Tuning an antibody against an acyl carrier protein

The starting design was an antibody Fv modelled against the acyl carrier protein from Burkholderiales, with both chains resting on a patch of helices and adjoining loops. All structures and outcomes were computed rather than measured, each effect coming from a comparison of predicted interfaces. Numbering runs sequentially along each chain.

Target: MSNKERYDQVFEKCFSVQPGVLDEKFVYNCIPAWDSVGHMGLIAALEEEFDIMMDTEDIIEFGSYTVGIEKLKKYGVDISA

Starting design: VH: QVQLVQSGAEVKKPGSSVKVSCKASGGTFRIVPVSWVRQAPGQGLEWMGWILLRLGETNYAQKFQGRVIITADESSNTAYMELNSLKSEDTAVYYCAKAVRIEVESGGYSEYESAIIWGQGTMVTVSS VL: DIVLTQTPLSLPVSLGDQASISCRSSQSVDPSKPFDEFHWYLQKPGQSPKLLIYKISNRYSGVPDRFSGSGSGTDFTLKISRVEAEDLGVYFCSQIYGLGPETFGAGTKLELK

Folding the sequences together gives this model.
Amino acid sequence: MSNKERYDQVFEKCFSVQPGVLDEKFVYNCIPAWDSVGHMGLIAALEEEFDIMMDTEDIIEFGSYTVGIEKLKKYGVDISA
Amino acid sequence: QVQLVQSGAEVKKPGSSVKVSCKASGGTFRIVPVSWVRQAPGQGLEWMGWILLRLGETNYAQKFQGRVIITADESSNTAYMELNSLKSEDTAVYYCAKAVRIEVESGGYSEYESAIIWGQGTMVTVSS
Amino acid sequence: DIVLTQTPLSLPVSLGDQASISCRSSQSVDPSKPFDEFHWYLQKPGQSPKLLIYKISNRYSGVPDRFSGSGSGTDFTLKISRVEAEDLGVYFCSQIYGLGPETFGAGTKLELK
């Protein structure tokens, strides 16, 4: 599976959403499940999927699906490829 | 239902230490902060600090830096707050608090979001 | 350092009155950012604080619809449309920013005249 497929599946599983909603409009708090607790669940799932440990600043600044793609580059995970 | 159950009331002498426990009956423990807040008699709420196990981090209010130690044991879902060098001004009810998931009606998304719950409180009395 | 200023600190009422409590923050709340949150709590005598309104305007489960929260930026209001005896106690606003300290207002005591 591509890194994008892996990334998308984490979001889909964490928030029980369909693939078509994952775009620049999918942001923190856009659904009830993506609140502070759901956020930490998402981060933990991404860390497990890609075998990384995100810094506190990056966790706080992970405000959207698209911002997350940029953040993962710091950790050697290229979603765009 | 997630509950936070704290250890019983304590009477301490000045200069001693106290360690209060806070056991969660469920919910996400490792990835959600556990906070400690105290309330002196007739006074407001005073945040003391939190622990977040996922980050390996603690954060303490400046007033308590050097006197407070917050720890947690993930295997028992228990957090601890230890306050050293007790003074009479430390007489208060000590609370733990954490976010938990609640059921939420939704239109095709996840059916939960978080809420913040508090333990029942632990009275610590510091007197000679 | 966030400062929350609650007014009034004491609010004497008769049962059936409308009540309004204000909380002003030294730092704007942006609920679109993770860990940037504003809540209201009620503490009844002899009890721990209980969540009343979360994320500015959402009533927690079991909270009657006579309670409403509103506001944006730095200015927030809790209203009770018709005070009942069970509403008496101390109301606290709170703010969380990042993974830093949680700040509480000084509290507003809702009490009978």

Heavy Ile31, heavy Val32, light Phe35 and light Leu99 covered a hydrophobic surface formed by target Val37, Met40 and Ile60. Around it, heavy Arg54 paired with target Glu47, the third heavy loop ran past target Pro32, Ala33 and Asp35, and the first light loop met target Tyr28, Asn29 and His39. This design was the first baseline.

The first candidate combined heavy R101Q with light F35W and D36N. Heavy Arg101 had rested on target Val37 and light Phe35 on target Ser36, His39, Met40 and Ile60, while light Asp36 had no stable partner. It ranked about level with the baseline and was not kept. The glutamine added hydrogen bonds to target Ala33 and Asp35. The tryptophan bonded to the target Ser36 backbone but left His39 and Ile60, so gains and losses may have cancelled.

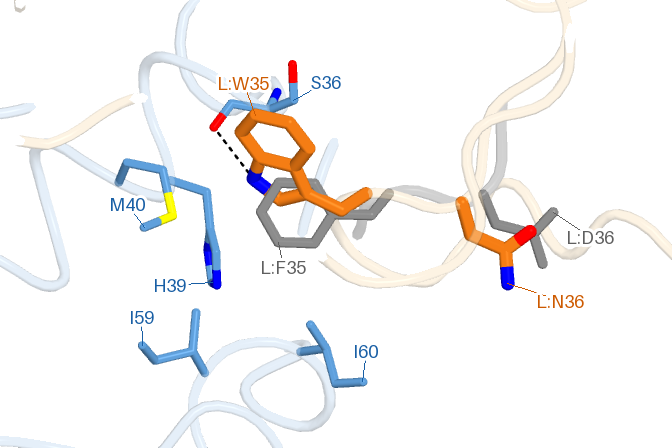
Light F35W and D36N near target Ser36, His39 and Met40, with old side chains gray, new ones orange and target residues blue. Here and below, any dashes link polar atoms that lie close in one sampled model; the description keeps to bonds found in a majority of the models.

Next came heavy L52F, R54A, E57T and E113V. On the target, the leucine had grazed Met40, the arginine had held Glu47 and the Met54 backbone, and the two glutamates had met Thr56 and Pro32, respectively. This candidate ranked far worse. It could not be placed reliably, so the missing salt bridge was only one suspect.

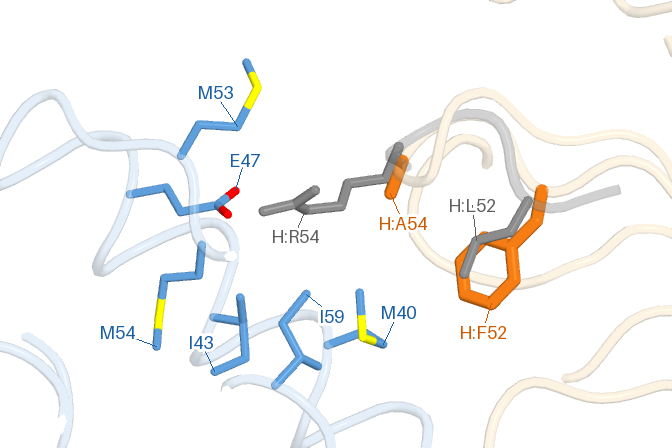
Heavy R54A and L52F with target Met40, Glu47 and Met54.

Heavy E57S alone shortened the side chain that hydrogen-bonded to target Thr56. The ranking hardly moved, and the baseline stayed. Serine found no lasting partner, suggesting that this bond was dispensable.

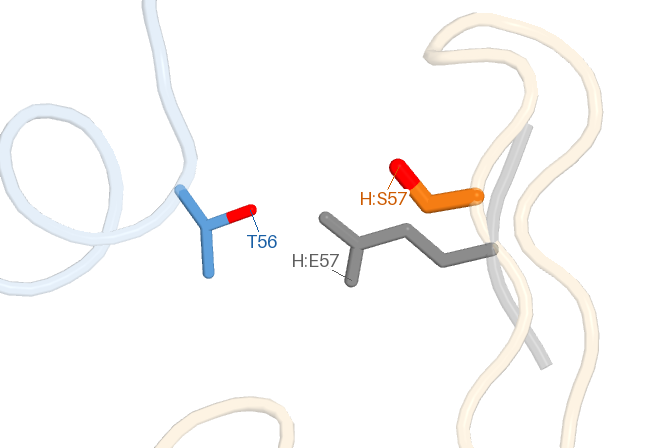
Heavy E57S beside target Thr56.

Heavy R101Q was then tried by itself, replacing the arginine on target Val37. It ranked better and became the baseline. Glutamine kept that contact and hydrogen-bonded to target Asp35 and the Ala33 backbone. Although arginine might seem the natural partner for an aspartate, the shorter amide probably fitted the local geometry better. By implication, the two light mutations in the first candidate had together offset this benefit.

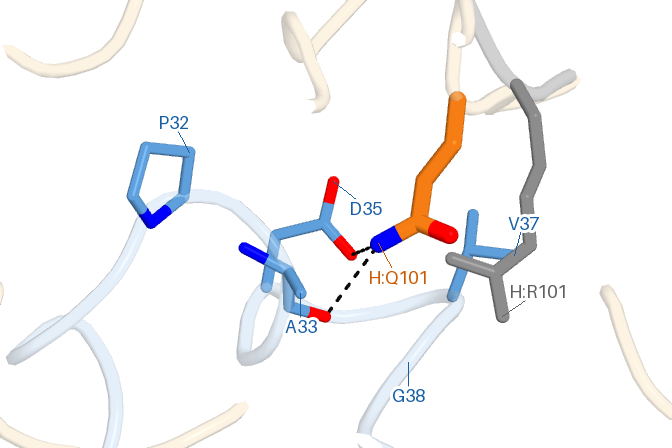
Heavy R101Q with target Ala33, Asp35 and Val37.

Heavy I31V, L55F and Y112F changed residues lying against target Met40, Thr56 and the Pro32–Ala33 pair, respectively. The result was a worse ranking. Valine still reached target Met40, but heavy Phe55 shifted to target Met53 and heavy Phe112 lost steady contact. Either change could have contributed.

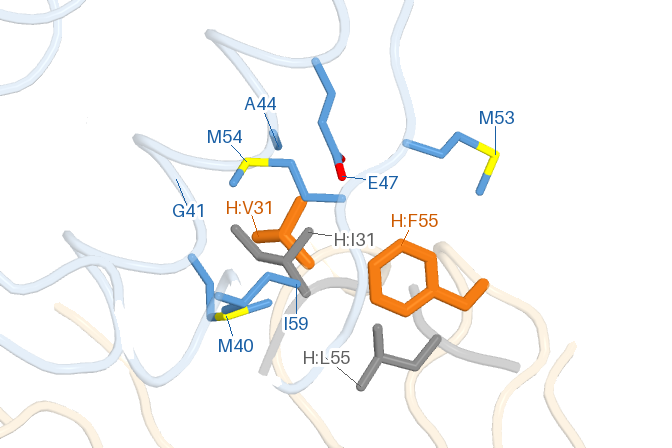
Heavy I31V and L55F near target Met40, Ala44 and Met53.

Another candidate joined heavy V100T to light K33E, P34Q and E37F. Light Pro34 had nestled against target Tyr28, His39 and Gly63, while the other three had only skimmed the target around Tyr28 and Asp35 to Val37. It ranked far worse, with no dependable placement. Exchanging a rigid proline and altering two charges may have disturbed the first light loop.

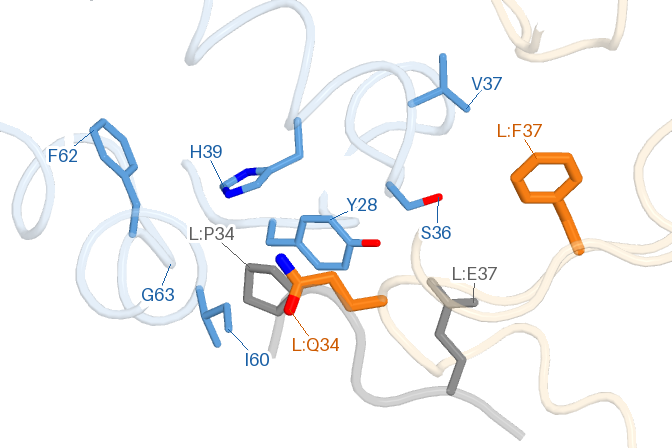
Light P34Q and E37F with target Tyr28, Ser36 and His39.

Heavy R54G removed the side chain that engaged target Glu47 and the Met54 backbone. The design ranked worse. Glycine made no stable contact, which suggested that the salt bridge mattered, although added loop flexibility might also have cost something.

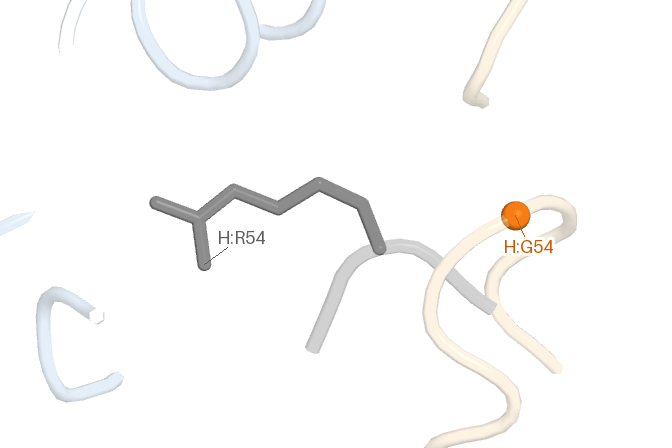
Heavy R54G, with the old binder laid onto the new pose and no target residue close enough to draw.

Heavy Y109N came with light E37H, G98I and L99V. Heavy Tyr109 had no regular contact, and light Glu37 had brushed target Tyr28 and Ser36. Light Gly98 had met target Ile60 faintly, and light Leu99 more fully. A far worse ranking followed. Yet the histidine hydrogen-bonded to target Tyr28 and the valine retained Ile60, so the contacts did not explain the drop.

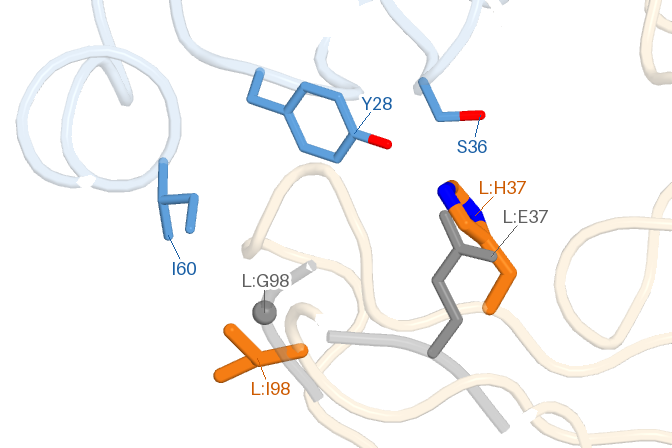
Light E37H and G98I near target Tyr28, Ser36 and Ile60.

Heavy Y109I, again at a position without steady contact, accompanied light F35Y and G98P. The phenylalanine had covered target Ser36, His39 and Met40, and the glycine had just reached Ile60. This set ranked worse. Proline now leaned on target Ile60, while tyrosine bonded to the Ser36 backbone and lost His39, as tryptophan had. That hydrogen bond may have been a poor trade for the plain ring's fit.

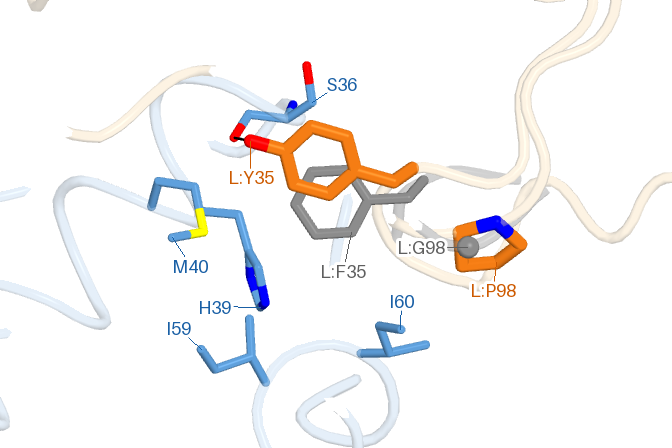
Light F35Y and G98P with target Ser36, His39, Met40 and Ile60.

Heavy Q101M was combined with light S32N and P34I. On the target, the glutamine had bonded to Ala33 and Asp35, the serine had grazed Tyr28, and the proline had touched Tyr28, His39 and Gly63. The candidate ranked worse. Asparagine gained a hydrogen bond to target Asn29 and isoleucine packed broadly, but methionine kept only Val37. Losing the glutamine's hydrogen bonds was a plausible cause.

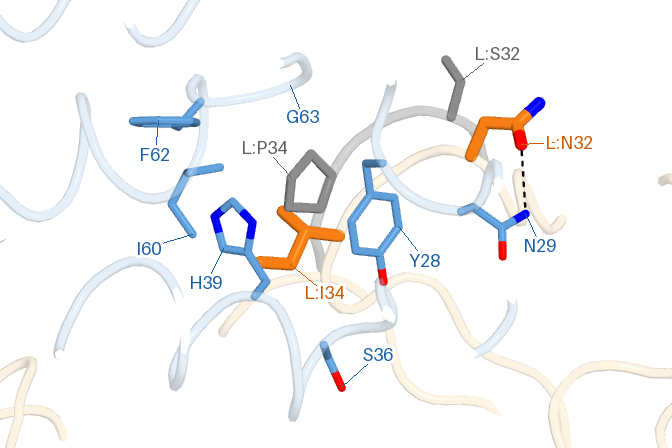
Light P34I and S32N near target Tyr28, Asn29 and His39.

Heavy I31V and E111Q were paired with light S32T and P34I. Heavy Ile31 had rested on target Met40, heavy Glu111 had no settled partner, and both light residues had bordered target Tyr28. Again the ranking was worse. Valine scarcely reached target Met40, light Ile34 missed target Gly63, and light Phe35 slipped off target His39, hinting at looser packing overall.

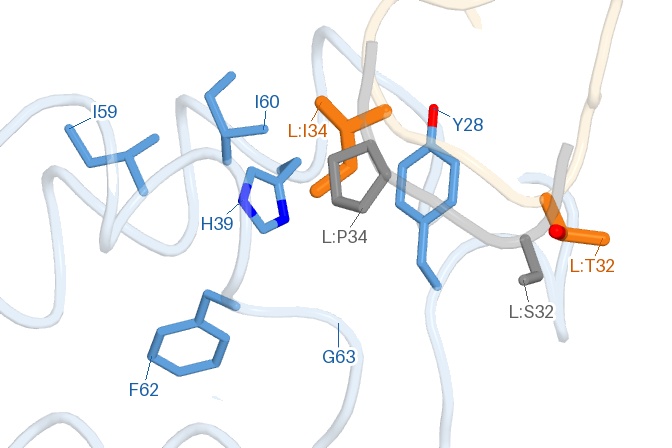
Light P34I and S32T with target Tyr28, His39 and Gly63.

The following candidate carried heavy A99H, S110Y and E111Q with light P31I. Heavy Ala99 had lightly touched target Ser36 and Val37, the other heavy positions had no stable contacts, and the light Pro31 backbone had bonded to target Asn29. It ranked better, and all four mutations entered the baseline. Their own contacts were unchanged, but light Pro34 gained target Ile60 and light Phe35 gained target Ile59 and Ile60. The benefit may have come indirectly from a reseated loop, though no single mutation could be credited.

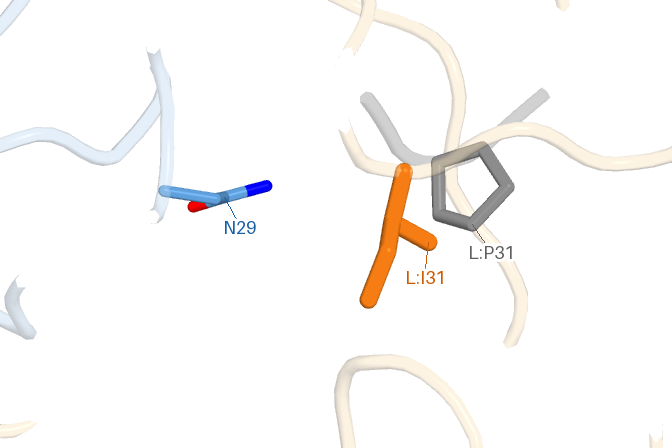
Light P31I beside target Asn29.

Heavy Y112V was tried with light I31G, P34L and F35S. The tyrosine had touched target Ala33 and the isoleucine target Asn29, while the proline and phenylalanine had spanned target Tyr28, His39, Met40 and Ile60. This candidate ranked far worse and had no trustworthy pose. Putting a small polar serine in place of a ring on hydrophobic surface was a likely contributor.

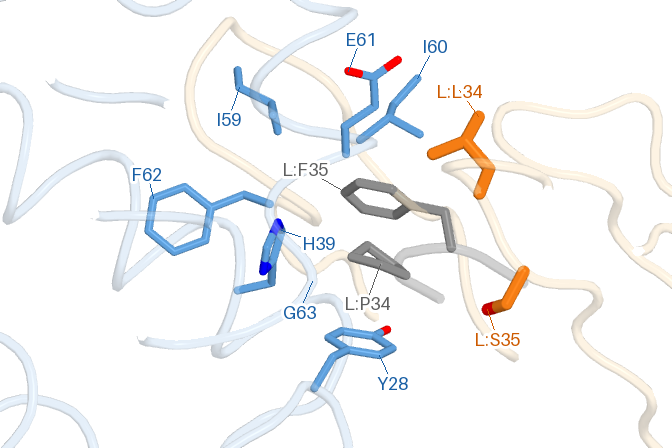
Light P34L and F35S, laid onto the earlier design's pose, with target Tyr28, His39 and Ile60.

Heavy R54K and Y112L came with light S32M. On the target, the arginine had contacted Met40, Glu47 and Met54, the tyrosine had met Ala33, and the serine had skimmed Tyr28 and Gly63. The trio ranked better and was carried forward. Lysine gave up the bond to target Met54 but kept Met40 and the Glu47 salt bridge, adding Ala44. Leucine held target Ala33, and methionine settled against Asn29. Extra packing with the charge pair preserved may explain their joint gain.

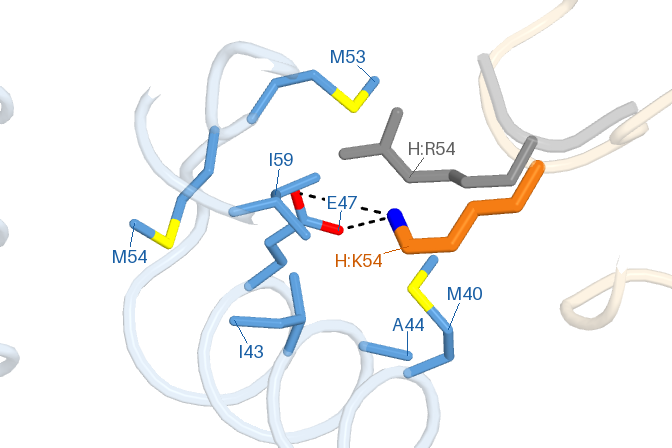
Heavy R54K with target Met40, Ala44 and Glu47.

Light E37S alone replaced a glutamate that only brushed target Ser36. It ranked far worse. Serine made no steady contact, but so small a loss did not account for the result. The glutamate may instead have supported the loop's shape or the local charge balance.

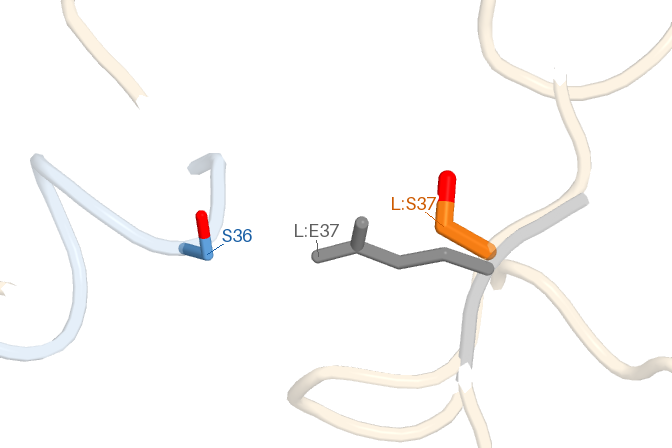
Light E37S beside target Ser36.

The best design thus carried heavy R54K, A99H, R101Q, S110Y, E111Q and Y112L with light P31I and S32M. It ranked far better than the start, and its interface was predicted with confidence.

Final design: VH: QVQLVQSGAEVKKPGSSVKVSCKASGGTFRIVPVSWVRQAPGQGLEWMGWILLKLGETNYAQKFQGRVIITADESSNTAYMELNSLKSEDTAVYYCAKHVQIEVESGGYYQLESAIIWGQGTMVTVSS VL: DIVLTQTPLSLPVSLGDQASISCRSSQSVDIMKPFDEFHWYLQKPGQSPKLLIYKISNRYSGVPDRFSGSGSGTDFTLKISRVEAEDLGVYFCSQIYGLGPETFGAGTKLELK

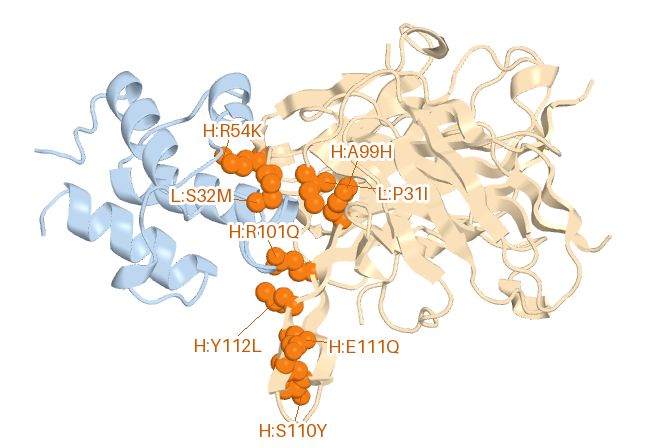
The final complex, with the target pale blue, the binder pale orange and side chains that differ from the start as orange spheres.

For this target, the predictions favored hydrophobic cover with well-placed polar partners around it. Aliphatic heavy Ile31 and Val32 covered target Met40 and Val37, while light Pro34, Phe35 and Leu99 covered the surface around target His39 and Ile60. The clearest single gain was a neutral amide, heavy Gln101, facing target Ala33 and Asp35. A long positive side chain, lysine or arginine, suited heavy position 54 opposite target Glu47, whereas heavy Glu57 tolerated shortening.

The predictions argued against removing that positive side chain or replacing light Glu37, despite its meagre contact. They also leaned toward keeping light Pro34 and Phe35, since no candidate that changed either ranked better, although neither was ever mutated alone.